# A nanobody against EspC

The target was the excreted virulence factor EspC (Type VII ESX diderm) from Micromonosporaceae, possibly a single domain of it.

Target sequence: MPGDNEEIRVVLSAFEAEARKWTDLADLMLALRNKSSALGLNPTAFFCGNPGTALALSGAYDGIFDLVNTLLTDAEAEFDQIAGALLIARDLYDGTDRTSASSFVKIYGE

Starting nanobody, numbered sequentially along the chain: DVQLQASGGGSVQAGGSLRLSCVASQNISDFYRLGWYRQVPGSQRERVALIIFDYIFYAGSVEGRFTISRDNAKNSIYLQMNNLKPEDSAVYYCRATANGSYWGQGTQVTVSS

In silico complex, binder last:
Amino acid sequence: MPGDNEEIRVVLSAFEAEARKWTDLADLMLALRNKSSALGLNPTAFFCGNPGTALALSGAYDGIFDLVNTLLTDAEAEFDQIAGALLIARDLYDGTDRTSASSFVKIYGE
Amino acid sequence: DVQLQASGGGSVQAGGSLRLSCVASQNISDFYRLGWYRQVPGSQRERVALIIFDYIFYAGSVEGRFTISRDNAKNSIYLQMNNLKPEDSAVYYCRATANGSYWGQGTQVTVSS
């Protein structure tokens, strides 16, 4: 039957698997931002027979476009930080000091 | 305002090896995320290898063949690519992330069958 070491390895691999999913989500945000950057439109894309309306729509689109790009960049960073927190939690669960988490482990693991 | 200079690309036969280098203009220990990405024209840029908080992840298609590493003393990130296949042909970009995300200019890898 599996022993305590096997149960510990399952938990550690779960932390790693979750961290990987968050890094994959971060890369998805990068990919979406790259696609979004390719979808820029000029005012003629909003042409509906009224030049004033076309300019207003183009201006509103540019504002939303910039907001979406900012949000995707922010999400990418947040998802990577979540992955990092999971990896630190893995090290604390394992009781090991692997990277620059030694002072953090010292605070909680003593 | 970090500068990343990628190099080491070239043409090799299938089964060959290449080592990519990326030199940063500042201390790479300041970055929590370091990686290599690749892009084939007309496709999205895809992550090949990642160091994040000193943990390493690889794309499934390159695991066992590629090795990412870093040398903090030389402010450099490396990608050792072994057993290269024609589908590995792409422009390879290094990336470093802290408060902002910075990219190298890319280096072309071409693998002939």

All structures and binding outcomes here came from computation, and none from measurement.

## CDR2 from target R20 to the L87 patch

In trial 1, the binder bearing Y58→L and A59→V was predicted to underperform the starting design. Binder Y58 had hydrogen-bonded to target R20 through its backbone, while A59 had made no lasting contact. The variant could not be placed reliably, so the contacts did not show which replacement was responsible.

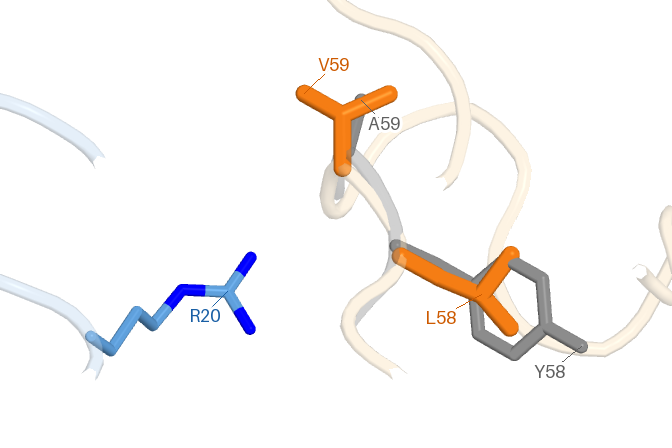
Y58→L and A59→V overlaid on the earlier pose near target R20, with old side chains gray, new ones orange and target residues blue. The close-ups each come from a single predicted structure, whose polar contacts are dashed; the text goes by what most predictions agree on, which may be fewer bonds.

In trial 2, the F57→N variant was expected to bind more weakly than the starting design. The binder's F57 ring had rested against target R20 and L87, and with asparagine no dependable pose emerged. A small polar amide was probably a poor substitute for a ring beside leucine and the hydrocarbon stem of arginine.

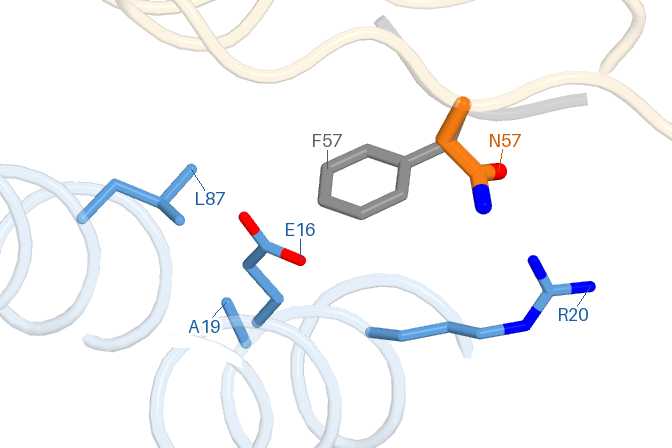
F57→N with target E16, A19, R20 and L87.

Under Y55→W in trial 3, predicted binding was worse, and the starting design remained the current lead. Binder Y55 had lain against target L87, D91 and R98, hydrogen-bonding to D91 and the L87 backbone. The variant's position was uncertain, but a bulkier ring without a hydroxyl may have been unable to reproduce those bonds.

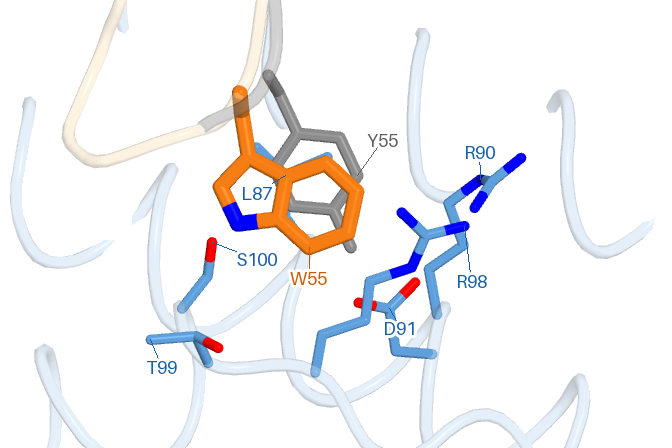
Y55→W among target L87, R90, D91 and R98.

In trial 4, the variant with D54→G and Y58→F was modelled to bind far more tightly than the current lead. Binder D54 had only grazed target T99 and S100, and glycine made no steady contact. F58 kept the backbone hydrogen bond to target R20, which needed no hydroxyl.

Elsewhere, binder Y32 gained a hydrogen bond to target D80, binder R33 gained one to the target T23 backbone, and binder Y37 settled against target D27. Binder R33, R47 and F57 lost packing against target D80, T23 and L87, respectively. Glycine may have eased the CDR2 turn or removed an unhelpful charge near an acidic surface, but neither replacement was tested alone. Both were carried forward.

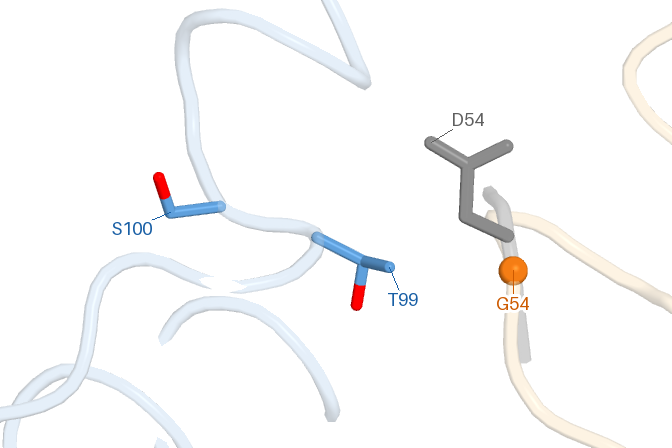
D54→G beside target T99 and S100.

In trial 5, the predicted outcome of G54→D, Y55→F and N99→D was a large loss of binding. Binder G54 and N99, the latter in CDR3, had lacked stable contacts, whereas Y55 had touched target L87, R90, R98 and T99 and hydrogen-bonded to D91. No trustworthy pose was found. The missing hydroxyl and the added negative charges were both plausible causes.

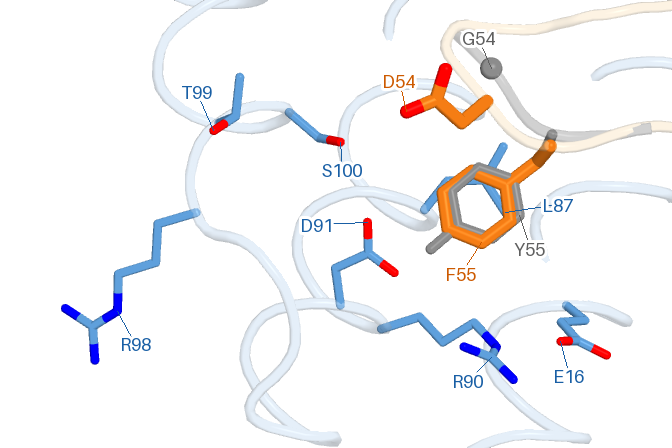
Y55→F and G54→D near target L87, R90, D91, R98 and T99.

## CDR1 at target D80

In trial 6, the binder bearing Y32→V was predicted to fall far short of the current lead. Binder Y32 had hydrogen-bonded to target D80 and leaned on D80 and I107. The variant had no well-defined placement. Short, branched valine may have lost that reach or disturbed the loop, and the contacts could not distinguish these explanations.

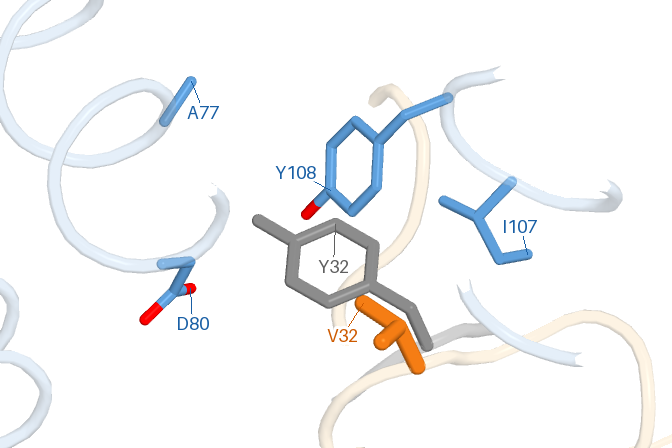
Y32→V with target A77, D80, I107 and Y108.

In trial 7, the R33→K variant was expected to bind more strongly than the current lead. The arginine had formed salt bridges with target D27 and D80 and a hydrogen bond to the T23 backbone. In a shifted pose, lysine bridged target E76 and D80 and packed against D80.

Binder Y37 and R95 gave up their interactions with target D27 and gained packing against target L30. The compact lysine charge seemed to suit the E76 and D80 pair, perhaps also allowing better cover of the nearby leucine. R33→K was kept.

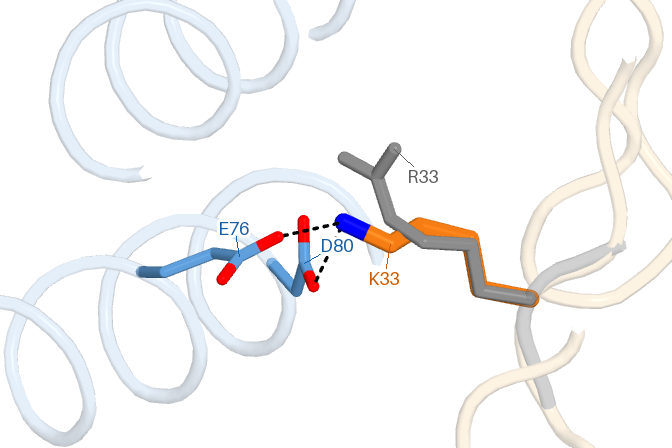
R33→K at target E76 and D80, with the old binder overlaid on the new pose.

## CDR2 and binder position 33 along the target helices

Under F58→D in trial 8, predicted binding was essentially unaffected. Aspartate retained the backbone hydrogen bond to target R20, and binder F53 picked up contact with target Y108. A main-chain interaction would explain why such different side chains served equally. The current lead kept F58.

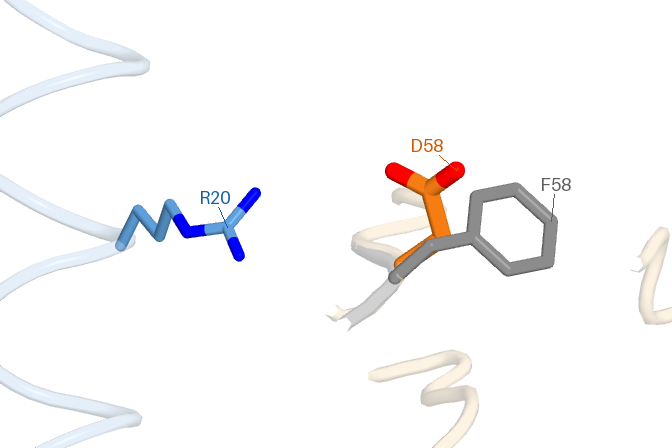
F58→D beside target R20, with the old binder superposed on the new pose.

In trial 9, the variant with F53→T, G54→T and Y55→W was modelled to bind far less tightly than the current lead. Binder F53 had covered target G84, but neither threonine found a steady partner. W55 lay against target G84, L87 and I88 without the tyrosine's hydrogen bonds to R90 and D91. The pose moved, and binder R47 lost its bond to the target T23 backbone. The new tryptophan packing apparently could not offset these losses.

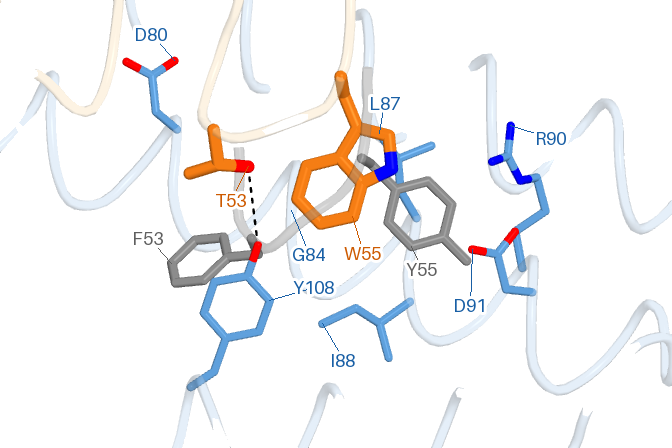
Y55→W and F53→T among target G84, L87, I88, R90 and D91.

In trial 10, the computed result of K33→L and Y55→F was a large drop in binding. Leucine could not supply the lysine's salt bridges to target E76 and D80, nor phenylalanine the tyrosine's side-chain hydrogen bonding near target R90 and D91. No reliable pose emerged, and either loss of polarity might have mattered.

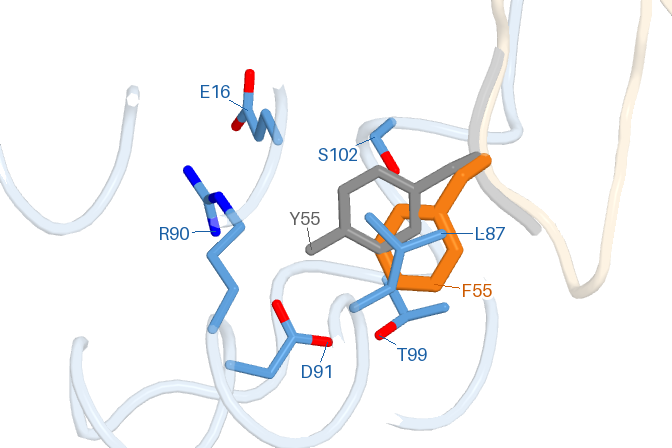
Y55→F overlaid on the earlier pose near target L87, R90, D91 and T99.

In trial 11, the binder bearing G54→H, Y55→H and F57→K was predicted to perform far below the current lead. These replacements added bulk at binder position 54, shortened the residue bonding to target R90 and D91, and removed the ring against target R20 and L87. Lysine near that arginine may also have been repelled, though the variant's placement was too uncertain to tell.

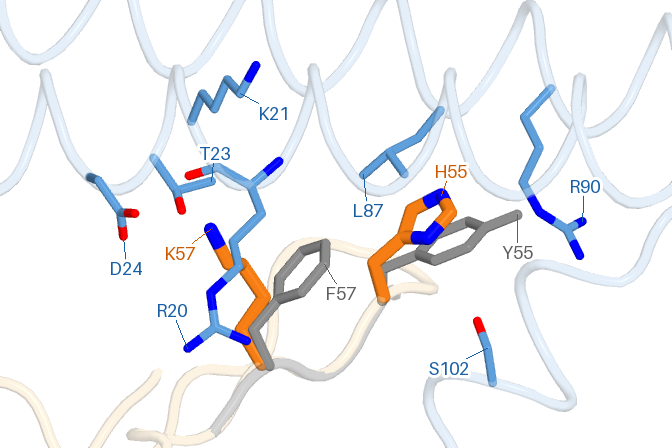
Y55→H and F57→K overlaid on the earlier pose near target R20, T23, D24, L87 and R90.

In trial 12, the variant with I52→V, G54→S and Y55→H was expected to bind much more weakly than the current lead. Valine kept the isoleucine's contact with target D80 but lost T23, and serine merely brushed target S103. Histidine retained only the packing against target L87, without hydrogen bonds to R90 or D91. As the pose shifted, binder F53 reached target Y108 and binder R47 lost its bond to the target T23 backbone. Shorter reach at binder positions 52 and 55 plausibly contributed.

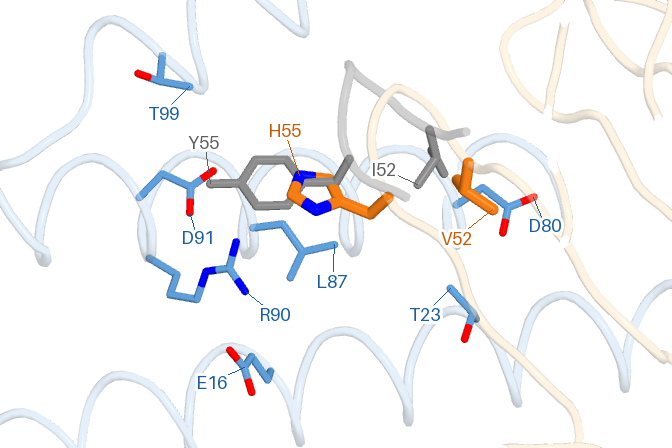
Y55→H and I52→V with target T23, D80, L87, R90 and D91.

## CDR1 and the acidic patch

Under K33→Y in trial 13, predicted binding was far worse than for the current lead. Tyrosine still lay against target D80, but the salt bridges to E76 and D80 disappeared. Binder Y32 also lost its hold on target D80 and binder R95 left target L30, although binder Y37 regained a hydrogen bond to target D27. This isolated replacement suggested that the acidic patch needed a positive partner at position 33.

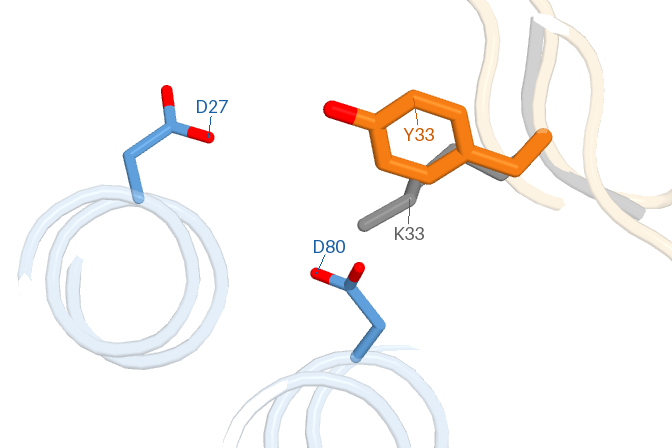
K33→Y near target D27 and D80, with the old binder overlaid on the new pose.

Taken alone in trial 14, Y32→K gave a variant modelled to bind about as tightly as the current lead. The pose shifted, and lysine made no persistent contact in place of the tyrosine's hydrogen bond and packing at target D80. Those contacts therefore appeared dispensable in this design. Lysine's charge near an acidic surface, or its unbranched shape, might explain the contrast with valine, but the contacts did not settle it. Y32 was retained.

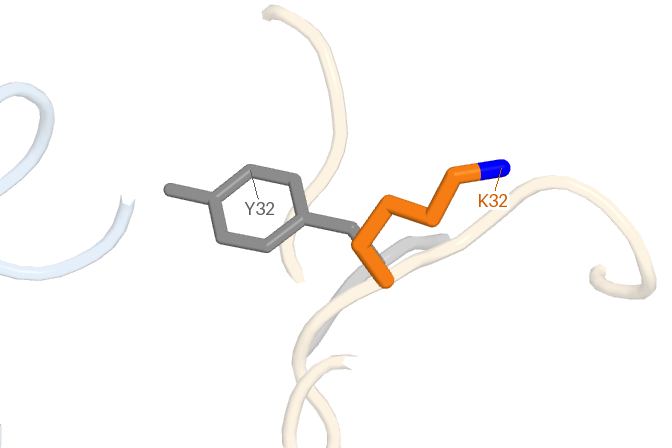
Y32→K with the old binder overlaid on the new pose and no target residue close enough to draw.

## CDR2 facing target R20, G84 and R90

In trial 15, the predicted outcome of Y55→Q, F58→Y and A59→P was an improvement in binding over the current lead. Glutamine preserved packing against target L87 and a hydrogen bond to R90, while giving up D91 and T99. Binder Y58 kept the backbone bond to target R20, which proline, like alanine before it, only skimmed. Binder F57 gained contact with target A19.

A flexible amide apparently sufficed at position 55, and proline may have steadied the neighboring backbone, but the gain could not be assigned to one replacement. All three were carried forward.

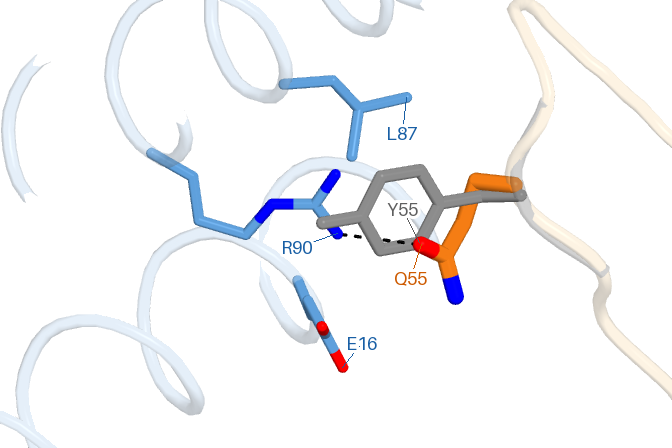
Y55→Q near target E16, L87 and R90, with the old binder superposed on the new pose.

In trial 16, the binder bearing I52→T, F53→T and Y58→W was predicted to underperform the current lead by a wide margin. Binder F53 had nestled among target G84, S100, S103, F104 and Y108, whereas T53 hydrogen-bonded to target D91. Binder position 52 moved from target T23 and D80 to L87. Tryptophan traded the backbone bond for packing across target A19, R20, T23 and L87.

In this displaced pose, binder Y37 and Q44 gained contacts with target D27 and A31, respectively, but binder Y32 lost target D80 and binder K33 lost target E76. The new contacts seemed poor compensation for the vacated aromatic site and the disrupted CDR1.

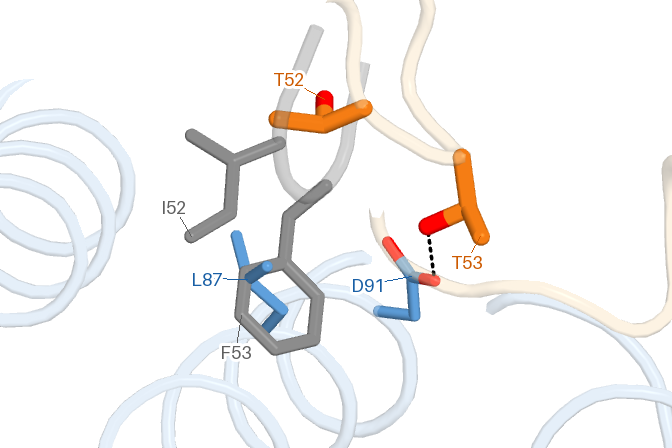
F53→T and I52→T near target L87 and D91, with the old binder overlaid on the new pose.

In trial 17, the variant with F53→H, F57→Y and Y58→T was expected to bind far more weakly than the current lead. Histidine left the phenylalanine's site and scarcely reached target D80 and Q81. Binder Y57 held target R20 and T23 but not A19, and T58 lacked the backbone bond to R20.

The pose changed, bringing binder Y32, R47 and Q55 into new interactions with target A77, D27 and I88, respectively. Binder Q44 and L50 lost packing against target K35 and T23, and binder Q55 lost its bond to target R90. A more polar ring at position 53 was a plausible cause, though not an isolated one.

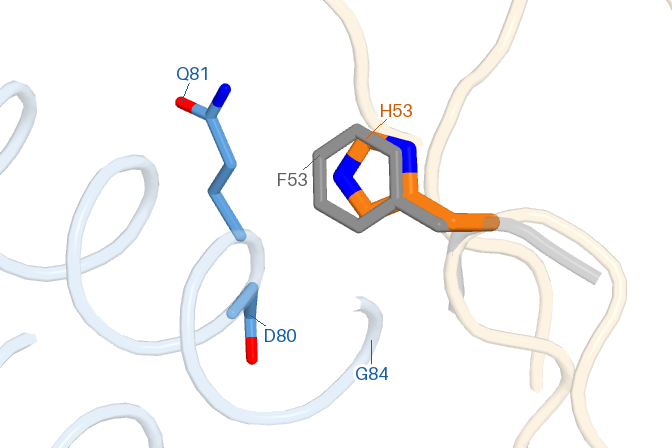
F53→H near target D80, Q81 and G84, with the old binder overlaid on the new pose.

## The whole interface

The best design came from trial 15 and was predicted to bind far better than the start, with a confidently modelled interface. It carried R33→K, D54→G, Y55→Q and A59→P, position 58 having returned to tyrosine.

Final sequence: DVQLQASGGGSVQAGGSLRLSCVASQNISDFYKLGWYRQVPGSQRERVALIIFGQIFYPGSVEGRFTISRDNAKNSIYLQMNNLKPEDSAVYYCRATANGSYWGQGTQVTVSS

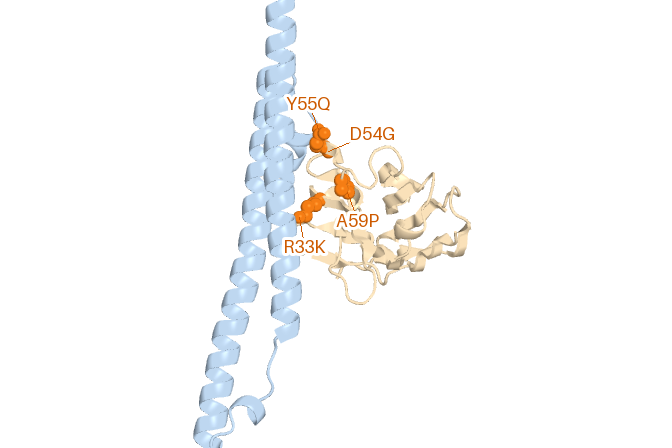
The final complex, with the target pale blue, the binder pale orange and side chains that differ from the start as orange spheres.

The predictions favored a positive charge at binder position 33, preferably lysine bridging target E76 and D80. In CDR2 they favored hydrophobic packing: isoleucine at 52 against target T23 and D80, phenylalanine at 53 among target G84, F104 and Y108, and phenylalanine at 57 over target A19, R20 and T23. Binder position 55 did best with glutamine or tyrosine, which could touch target L87 while hydrogen-bonding to R90 or D91. Glycine at 54 and proline at 59 accompanied gains, although these, like positions 52 and 53, were only tested in combinations.

Binder position 58 accepted tyrosine, phenylalanine or aspartate, each preserving the backbone bond to target R20, and position 32 accepted tyrosine or lysine. Unvaried binder residues completed the modelled interface, including Y37, R95 and W103 around target L30, R47 at target T23, D24 and D27, and S29 and D30 at target K106.

The predictions disfavored an uncharged residue at binder position 33, valine at 32, tryptophan at 55 and asparagine at 57, along with combinations that put smaller or more polar side chains at 52 and 53.